Nanobody Design at a Helix and Strand of an Archaeal SRP19

The surface covered by the binder consists of a helix, a short loop and the strand that follows it, and it mixes charged, polar and hydrophobic side chains. It belongs to the signal recognition particle 19 kDa protein (SRP19) of a Candidatus Bathyarchaeota archaeon, and the binder is a nanobody of 124 residues. All structures and binding outcomes described here come from computational prediction, and none has been measured.

Target sequence: MADRVLKRPGKALIWPVNIDLTKTAGQGRKIRRELCVATPKLQEISRAAESLGLEYEVHKDASRPNSWWDKTGYIIVDKRHNSKRKILEMLASEIKRLRSA

Starting nanobody: QVQLVESGGGLVQAGGSLRLSCAASRRSLSTYTMAWFRQAPGKEREFVAKIRWSDGSTTYGDSVKGRFTISRDKGKNTVYLQMDSLKPEDTAVYYCAADRGYSTVTDPDFVHYWGQGTQVTVSS

Predicted structure:
Amino acid sequence: MADRVLKRPGKALIWPVNIDLTKTAGQGRKIRRELCVATPKLQEISRAAESLGLEYEVHKDASRPNSWWDKTGYIIVDKRHNSKRKILEMLASEIKRLRSA
Amino acid sequence: QVQLVESGGGLVQAGGSLRLSCAASRRSLSTYTMAWFRQAPGKEREFVAKIRWSDGSTTYGDSVKGRFTISRDKGKNTVYLQMDSLKPEDTAVYYCAADRGYSTVTDPDFVHYWGQGTQVTVSS
């Protein structure tokens, strides 16, 4: 995928592995394991983004370059005033809340 | 947050027409795609039609192409489904749906907002 064509200033690309407590940092987890959720699904992440009032786009059938066999998809989120790390924490926290609801 | 309320369902004879409406809450729909789904007894929810709010782009399910027309009225925050040449197999509960993704709105697992549904019954 050409980065310049798809570059989205002020946006973050979020893969399910980024917040997956079952994955290592080497596999793509980007926040502390205690802040993650087990085996998050793309639709859970999109629902969390909607619930939080974030601006986002869903891309269902994409895979990460170093995990081409795993077509998890991703979302693109408008970060606004947040870091990508903060966005990941917010999404994971909201998924936890939605799962216990 | 989007609340959706369908209306216009009822009983109609085969070959007839019916117009469904879906009024959305007062929130802006400019980043949403609106869609209609239907569910016949014993079947899964089936995509019927969608319309991107911003530019009016539409897509239809194969079973309804040429017979159904989706449209919107931005001033009333309302989406419509005009159903012509109705057949008994169109009998179902019709649901209004909203999602931000044009491609994802056809997948019920990604739909974020659903209406309560309105019954359409087409008699032979």

Residues are numbered sequentially along each chain, without an antibody numbering scheme. On the target, the helix carries Leu42, Gln43, Ser46, Arg47 and Glu50, the loop runs from Gly53 to Glu55, and the strand continues from Tyr56 to Lys60. Changes are always made to the binder, within its complementarity-determining loops (CDRs). Each candidate is built on the current lead and compared with it. The first lead is the starting nanobody, which the model cannot place reliably on the target.

The first candidate, T104N in CDR3, performs about as well as the current lead in silico. Threonine and asparagine are both small and polar, and neither gives a dependable binding position from which to read contacts. The change is not retained.

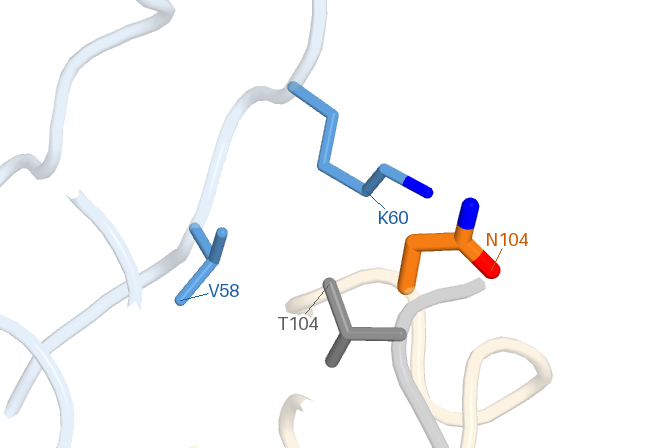
T104N near target Val58 and Lys60, with the old side chain in gray, the new one in orange and target residues in blue. The close-ups each come from a single predicted structure, whose polar contacts are dashed; the text follows the consensus of the predictions, so the two can differ.

H112S, also in CDR3, underperforms in silico. Serine can still form hydrogen bonds but lacks the reach and flat surface of the histidine ring. Lost surface may be the cause, although both complexes are too uncertain to show it. His112 stays.

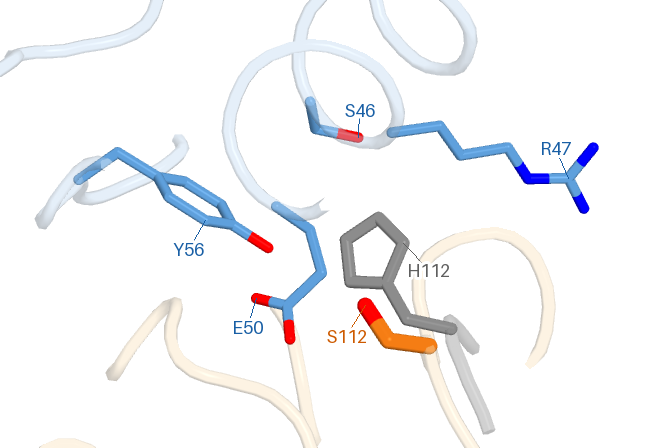
H112S with target Ser46, Arg47, Glu50 and Tyr56.

F110V is predicted to destabilize the complex. It trades an aromatic ring in CDR3 for a short branched side chain that is still hydrophobic. The binder's placement remains unresolved, but the result suggests that hydrophobicity alone is insufficient here, and Phe110 is kept.

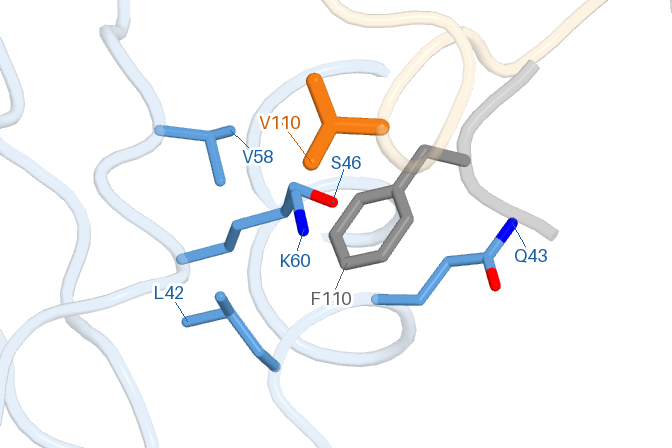
F110V with target Leu42, Gln43, Ser46, Val58 and Lys60.

The combination R100Y+D107Q+F110Q underperforms the current lead in silico. It removes two charges from CDR3, adds a ring at position 100 and takes one away at position 110. With no trustworthy interface before or after, the loss cannot be assigned to any one change, and all three are dropped.

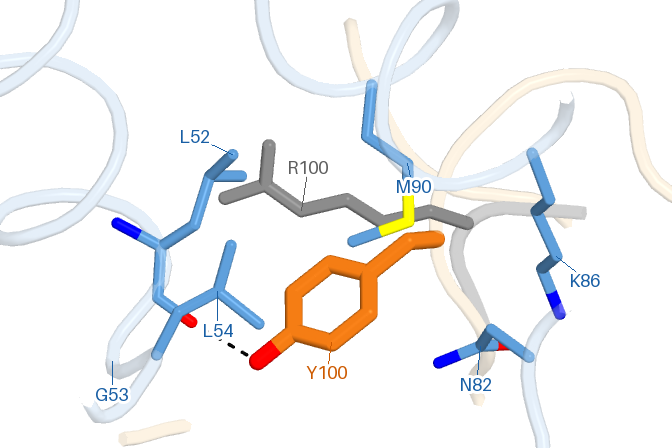
R100Y with target Leu52, Gly53, Leu54, Asn82, Lys86 and Met90, the old binder being laid onto the new pose.

For D99L+T104Y+F110Y, the prediction is a destabilized complex. Two small polar residues of CDR3 become bulkier, and the ring at position 110 gains a hydroxyl. The model again settles on no reliable arrangement, so contacts offer no explanation. The starting nanobody remains the current lead.

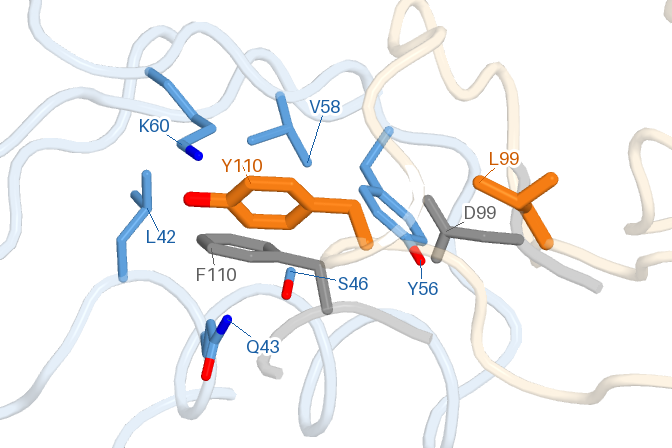
F110Y and D99L with target Leu42, Gln43, Ser46, Tyr56, Val58 and Lys60.

S103N outperforms the starting nanobody in silico and becomes the current lead. The binder now has an interpretable position, with CDR3 lying against the helix and strand. Asn103 itself only grazes target Lys60, which seems too little to account for the gain. Its amide may instead favor a loop shape that presents the other residues well.

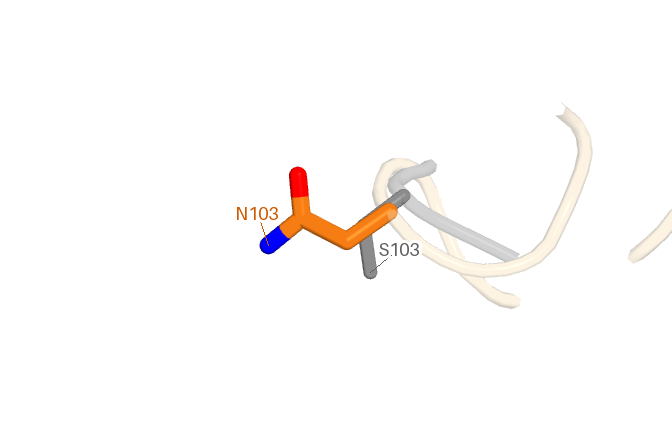
S103N, with no target residue close enough to be drawn.

H112F, made on this new lead, is predicted to destabilize the complex greatly. Binder His112 hydrogen bonds to target Ser46 and Tyr56 while resting against Ser46, Arg47 and Glu50. Phenylalanine keeps a ring but cannot make those side-chain bonds, and the binder loses its defined position. In this version of the loop, the bonds plausibly help to hold it in place. The change is set aside.

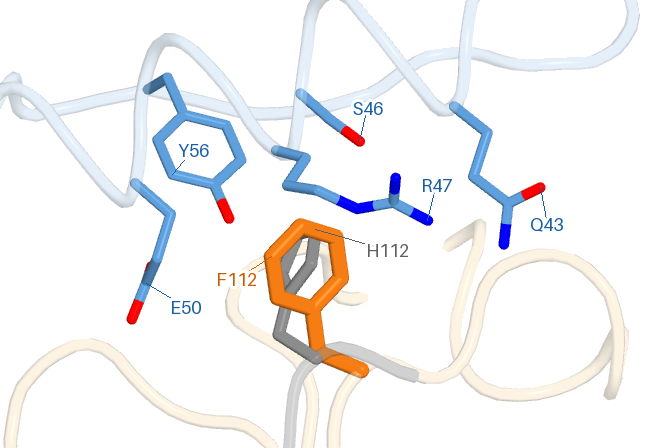
H112F with target Gln43, Ser46, Arg47, Glu50 and Tyr56.

With Y113H, the next position along CDR3, the nanobody underperforms in silico. Binder Tyr113 lies against target Glu50 and hydrogen bonds to it, whereas the histidine version cannot be placed with confidence. The shorter side chain may reach the glutamate less easily from this loop. The current lead is unchanged.

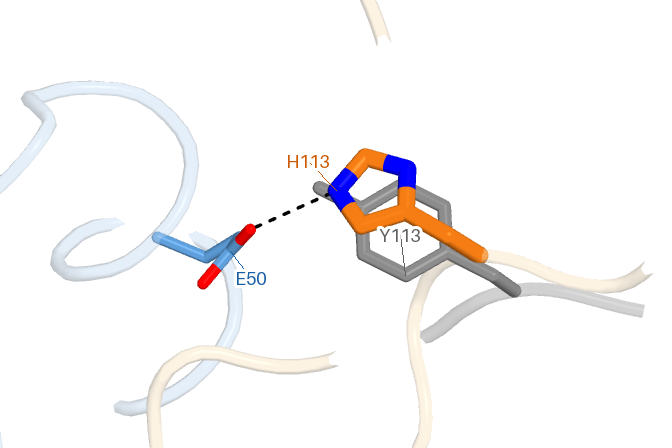
Y113H with target Glu50.

D99N+T104S+H112F outperforms the current lead in silico by a large margin, and all three changes are carried forward. Binder Asp99 has no stable contact, while Asn99 lightly brushes target Glu50 and Tyr56. Ser104 keeps the threonine's contact with target Val58 but not with Lys60. Phe112 gives up the histidine's hydrogen bonds yet still covers Ser46, Arg47 and Glu50 on the helix. Elsewhere, binder Thr31 in CDR1 meets target Glu55, and binder Arg100 settles against Glu50 and bonds to it through the backbone, while binder Tyr32 loses its hydrogen bond to that glutamate.

The same H112F change that underperforms alone is thus accommodated in combination. One possibility is that neutralizing Asp99 relieves repulsion from target Glu50 and lets the loop seat differently, but no candidate isolates that change, and the credit belongs to the set.

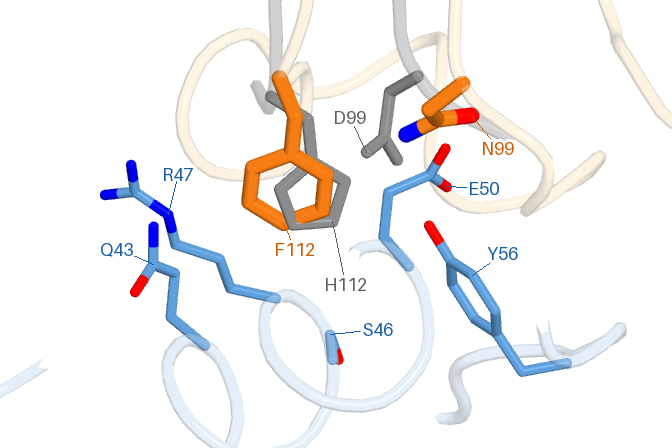
H112F and D99N with target Gln43, Ser46, Arg47, Glu50 and Tyr56.

Y113H is tried again on this background, where it is predicted to stabilize the complex and joins the current lead. Like the tyrosine, His113 touches target Glu50 and hydrogen bonds to it. Binder Phe112 extends its contact to target Gln43, while binder Arg100 loses a salt bridge with Glu50. The smaller ring may let the altered loop fit the helix more closely. Given the earlier result, its value evidently depends on the residues around it.

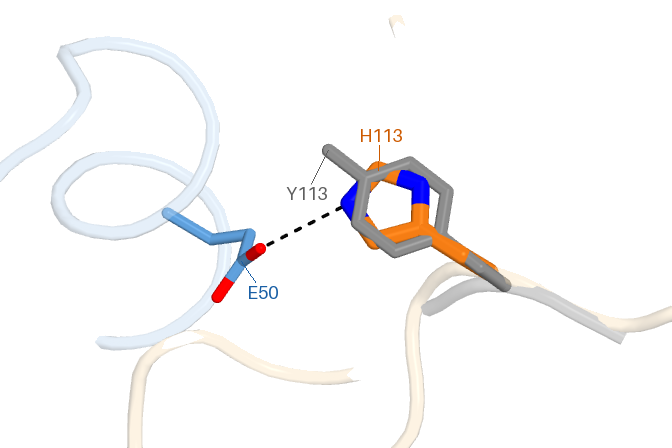
Y113H with target Glu50.

D55G, in CDR2, leaves the predicted stability essentially unchanged. Neither the aspartate nor the glycine makes a lasting contact with the target, which is consistent with the loss of charge mattering little. The binder keeps Asp55.

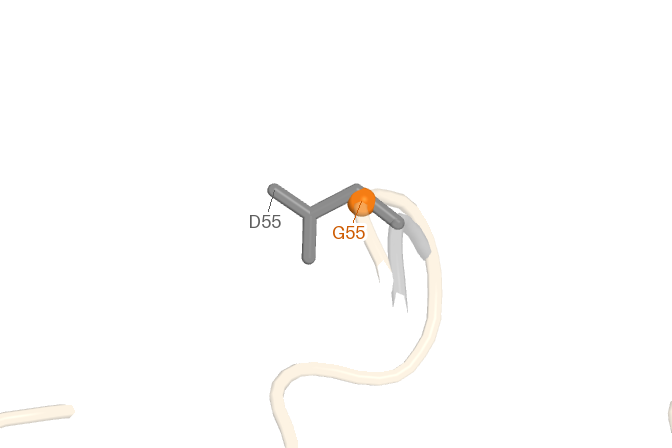
D55G, with no target residue near enough to appear.

V105I neither outperforms nor underperforms appreciably in silico. Although position 105 lies in CDR3, neither side chain engages the target consistently, so the added methylene group has no evident partner. The change is not adopted.

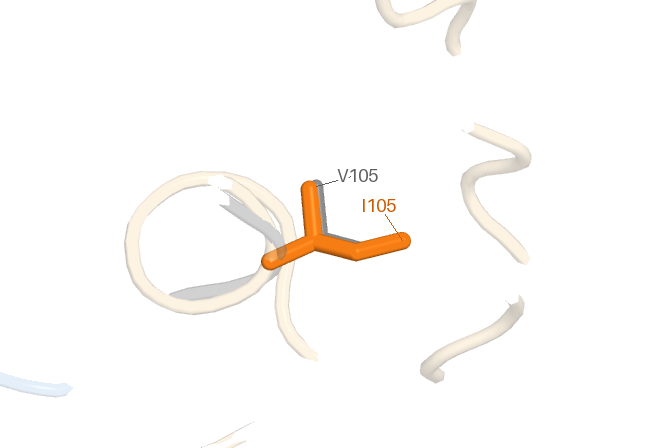
V105I, with no target residue within drawing distance.

M34V+V105I+D109E performs on a par with the current lead in silico. Binder positions 34, in CDR1, and 105 stay clear of the target. Position 109 in CDR3 has a backbone hydrogen bond to target Gln43 with either aspartate or glutamate, and such a bond need not depend on side-chain length. None of the three is retained.

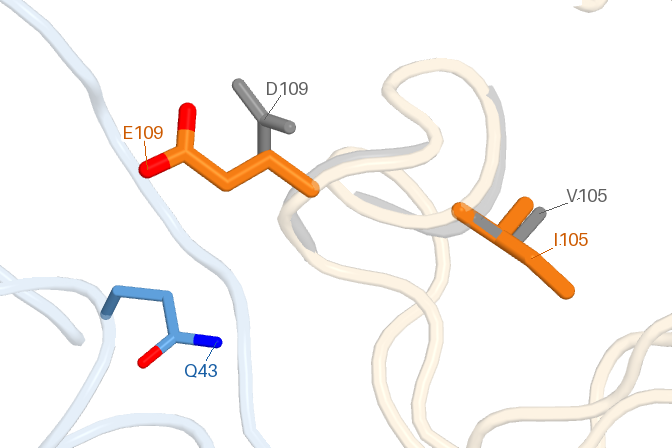
D109E and V105I with target Gln43.

R100Y on its own is predicted to destabilize the complex severely. Binder Arg100 lies along target Glu50, Gly53 and Tyr56, with a backbone hydrogen bond to Glu50. Tyrosine preserves all of this and adds target Leu54, and binder Asn99 presses more closely on Glu50, so lost contacts do not explain the result. A flexible, positive side chain may simply suit the vicinity of target Glu50 and Glu55 better than a rigid, neutral ring, even without a steady salt bridge. Arg100 stays.

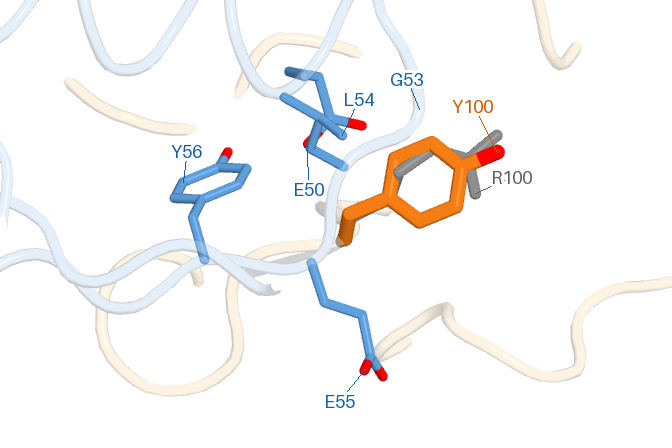
R100Y with target Glu50, Gly53, Leu54, Glu55 and Tyr56.

The predicted stability of S28T+V105I+D109E is about that of the current lead. Position 28 in CDR1 and position 105 have no regular partner on the target before or after. Glu109 keeps the backbone bond to target Gln43 and here also leans against that residue, with no evident benefit. The set is left out.

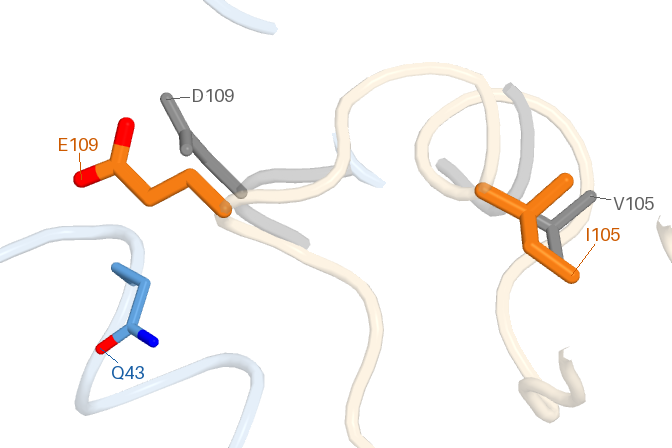
D109E and V105I beside target Gln43.

M34V alone is roughly neutral in silico. Neither residue holds a contact with the target, though binder Thr31 nearby loses its contact with target Glu55. That contact therefore appears dispensable, and Met34 is kept.

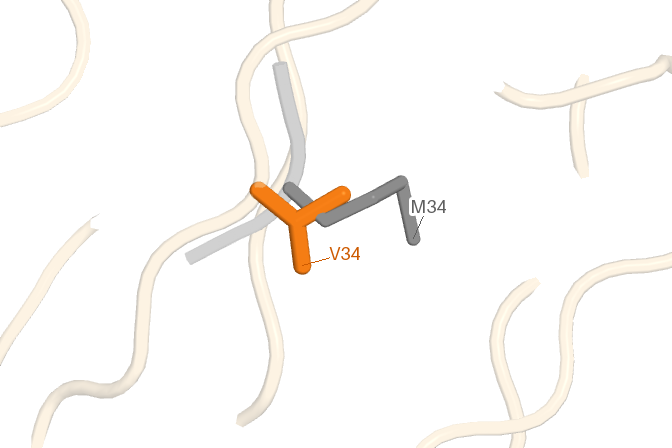
M34V, with no target residue close enough to be shown.

G101Y, in CDR3, underperforms heavily in silico. Binder Gly101 only skims target Glu50 and Tyr56, whereas Tyr101 leaves them and rests on target Glu55. Glycine allows close approach and backbone angles that other residues disfavor, so a large ring may distort the loop beside Arg100 at a cost the new contact cannot repay. The change is discarded.

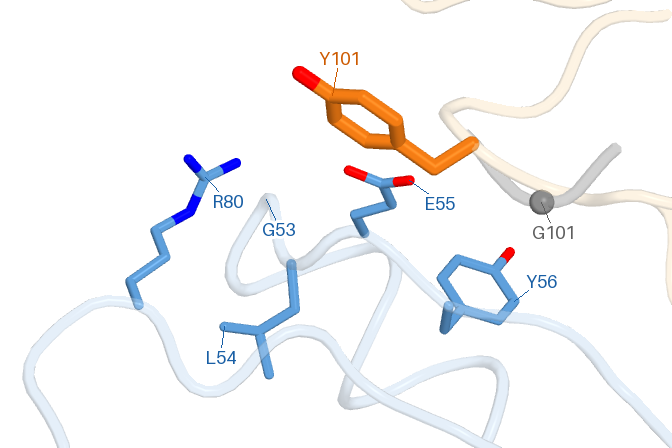
G101Y with target Gly53, Leu54, Glu55, Tyr56 and Arg80.

The best design overall carries D99N+S103N+T104S+H112F+Y113H, all in CDR3. It far outperforms the starting nanobody in silico, although its predicted interface is only moderately confident.

Final nanobody: QVQLVESGGGLVQAGGSLRLSCAASRRSLSTYTMAWFRQAPGKEREFVAKIRWSDGSTTYGDSVKGRFTISRDKGKNTVYLQMDSLKPEDTAVYYCAANRGYNSVTDPDFVFHWGQGTQVTVSS

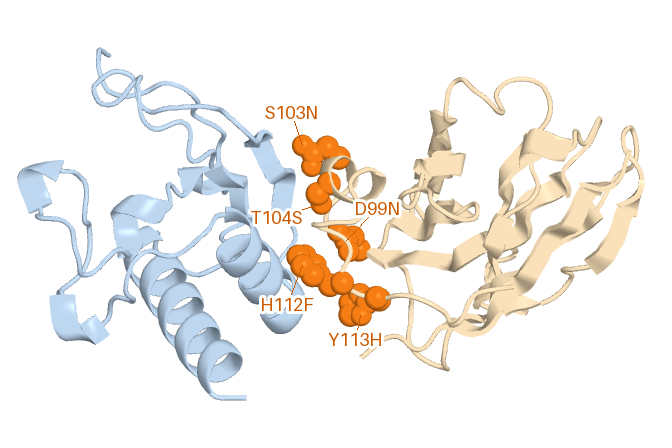
The final complex, with the target in pale blue, the binder in pale orange and the side chains that differ from the start as orange spheres.

For this target, the predictions favor a CDR3 that spans helix and strand with two aromatic side chains. Binder Phe110 bridges target Leu42, Gln43 and Ser46 to Val58 and Lys60, and every candidate replacing it underperforms, though only valine is tested alone. Binder Phe112 covers the helix from Gln43 to Glu50, but is favored only in the company of Asn99 and Ser104. Around target Glu50, the preferred arrangement is arginine at binder position 100, glycine at 101 and a hydrogen-bonding ring at 113, with histidine ahead of tyrosine once the loop has been altered.

Asparagine is favored at binder position 103 despite its slight contact. Binder Ser104 against target Val58, the salt bridge from binder Asp107 to target Lys60, and the backbone bond from binder position 109 to target Gln43 complete the modelled core, though their separate contributions are not established. The predictions argue against tyrosine at positions 100 and 101, against valine at 110 or serine at 112, and against expecting much from modest changes away from the interface. They also caution that added contacts need not improve a design, and that a change judged in one loop may behave differently in another.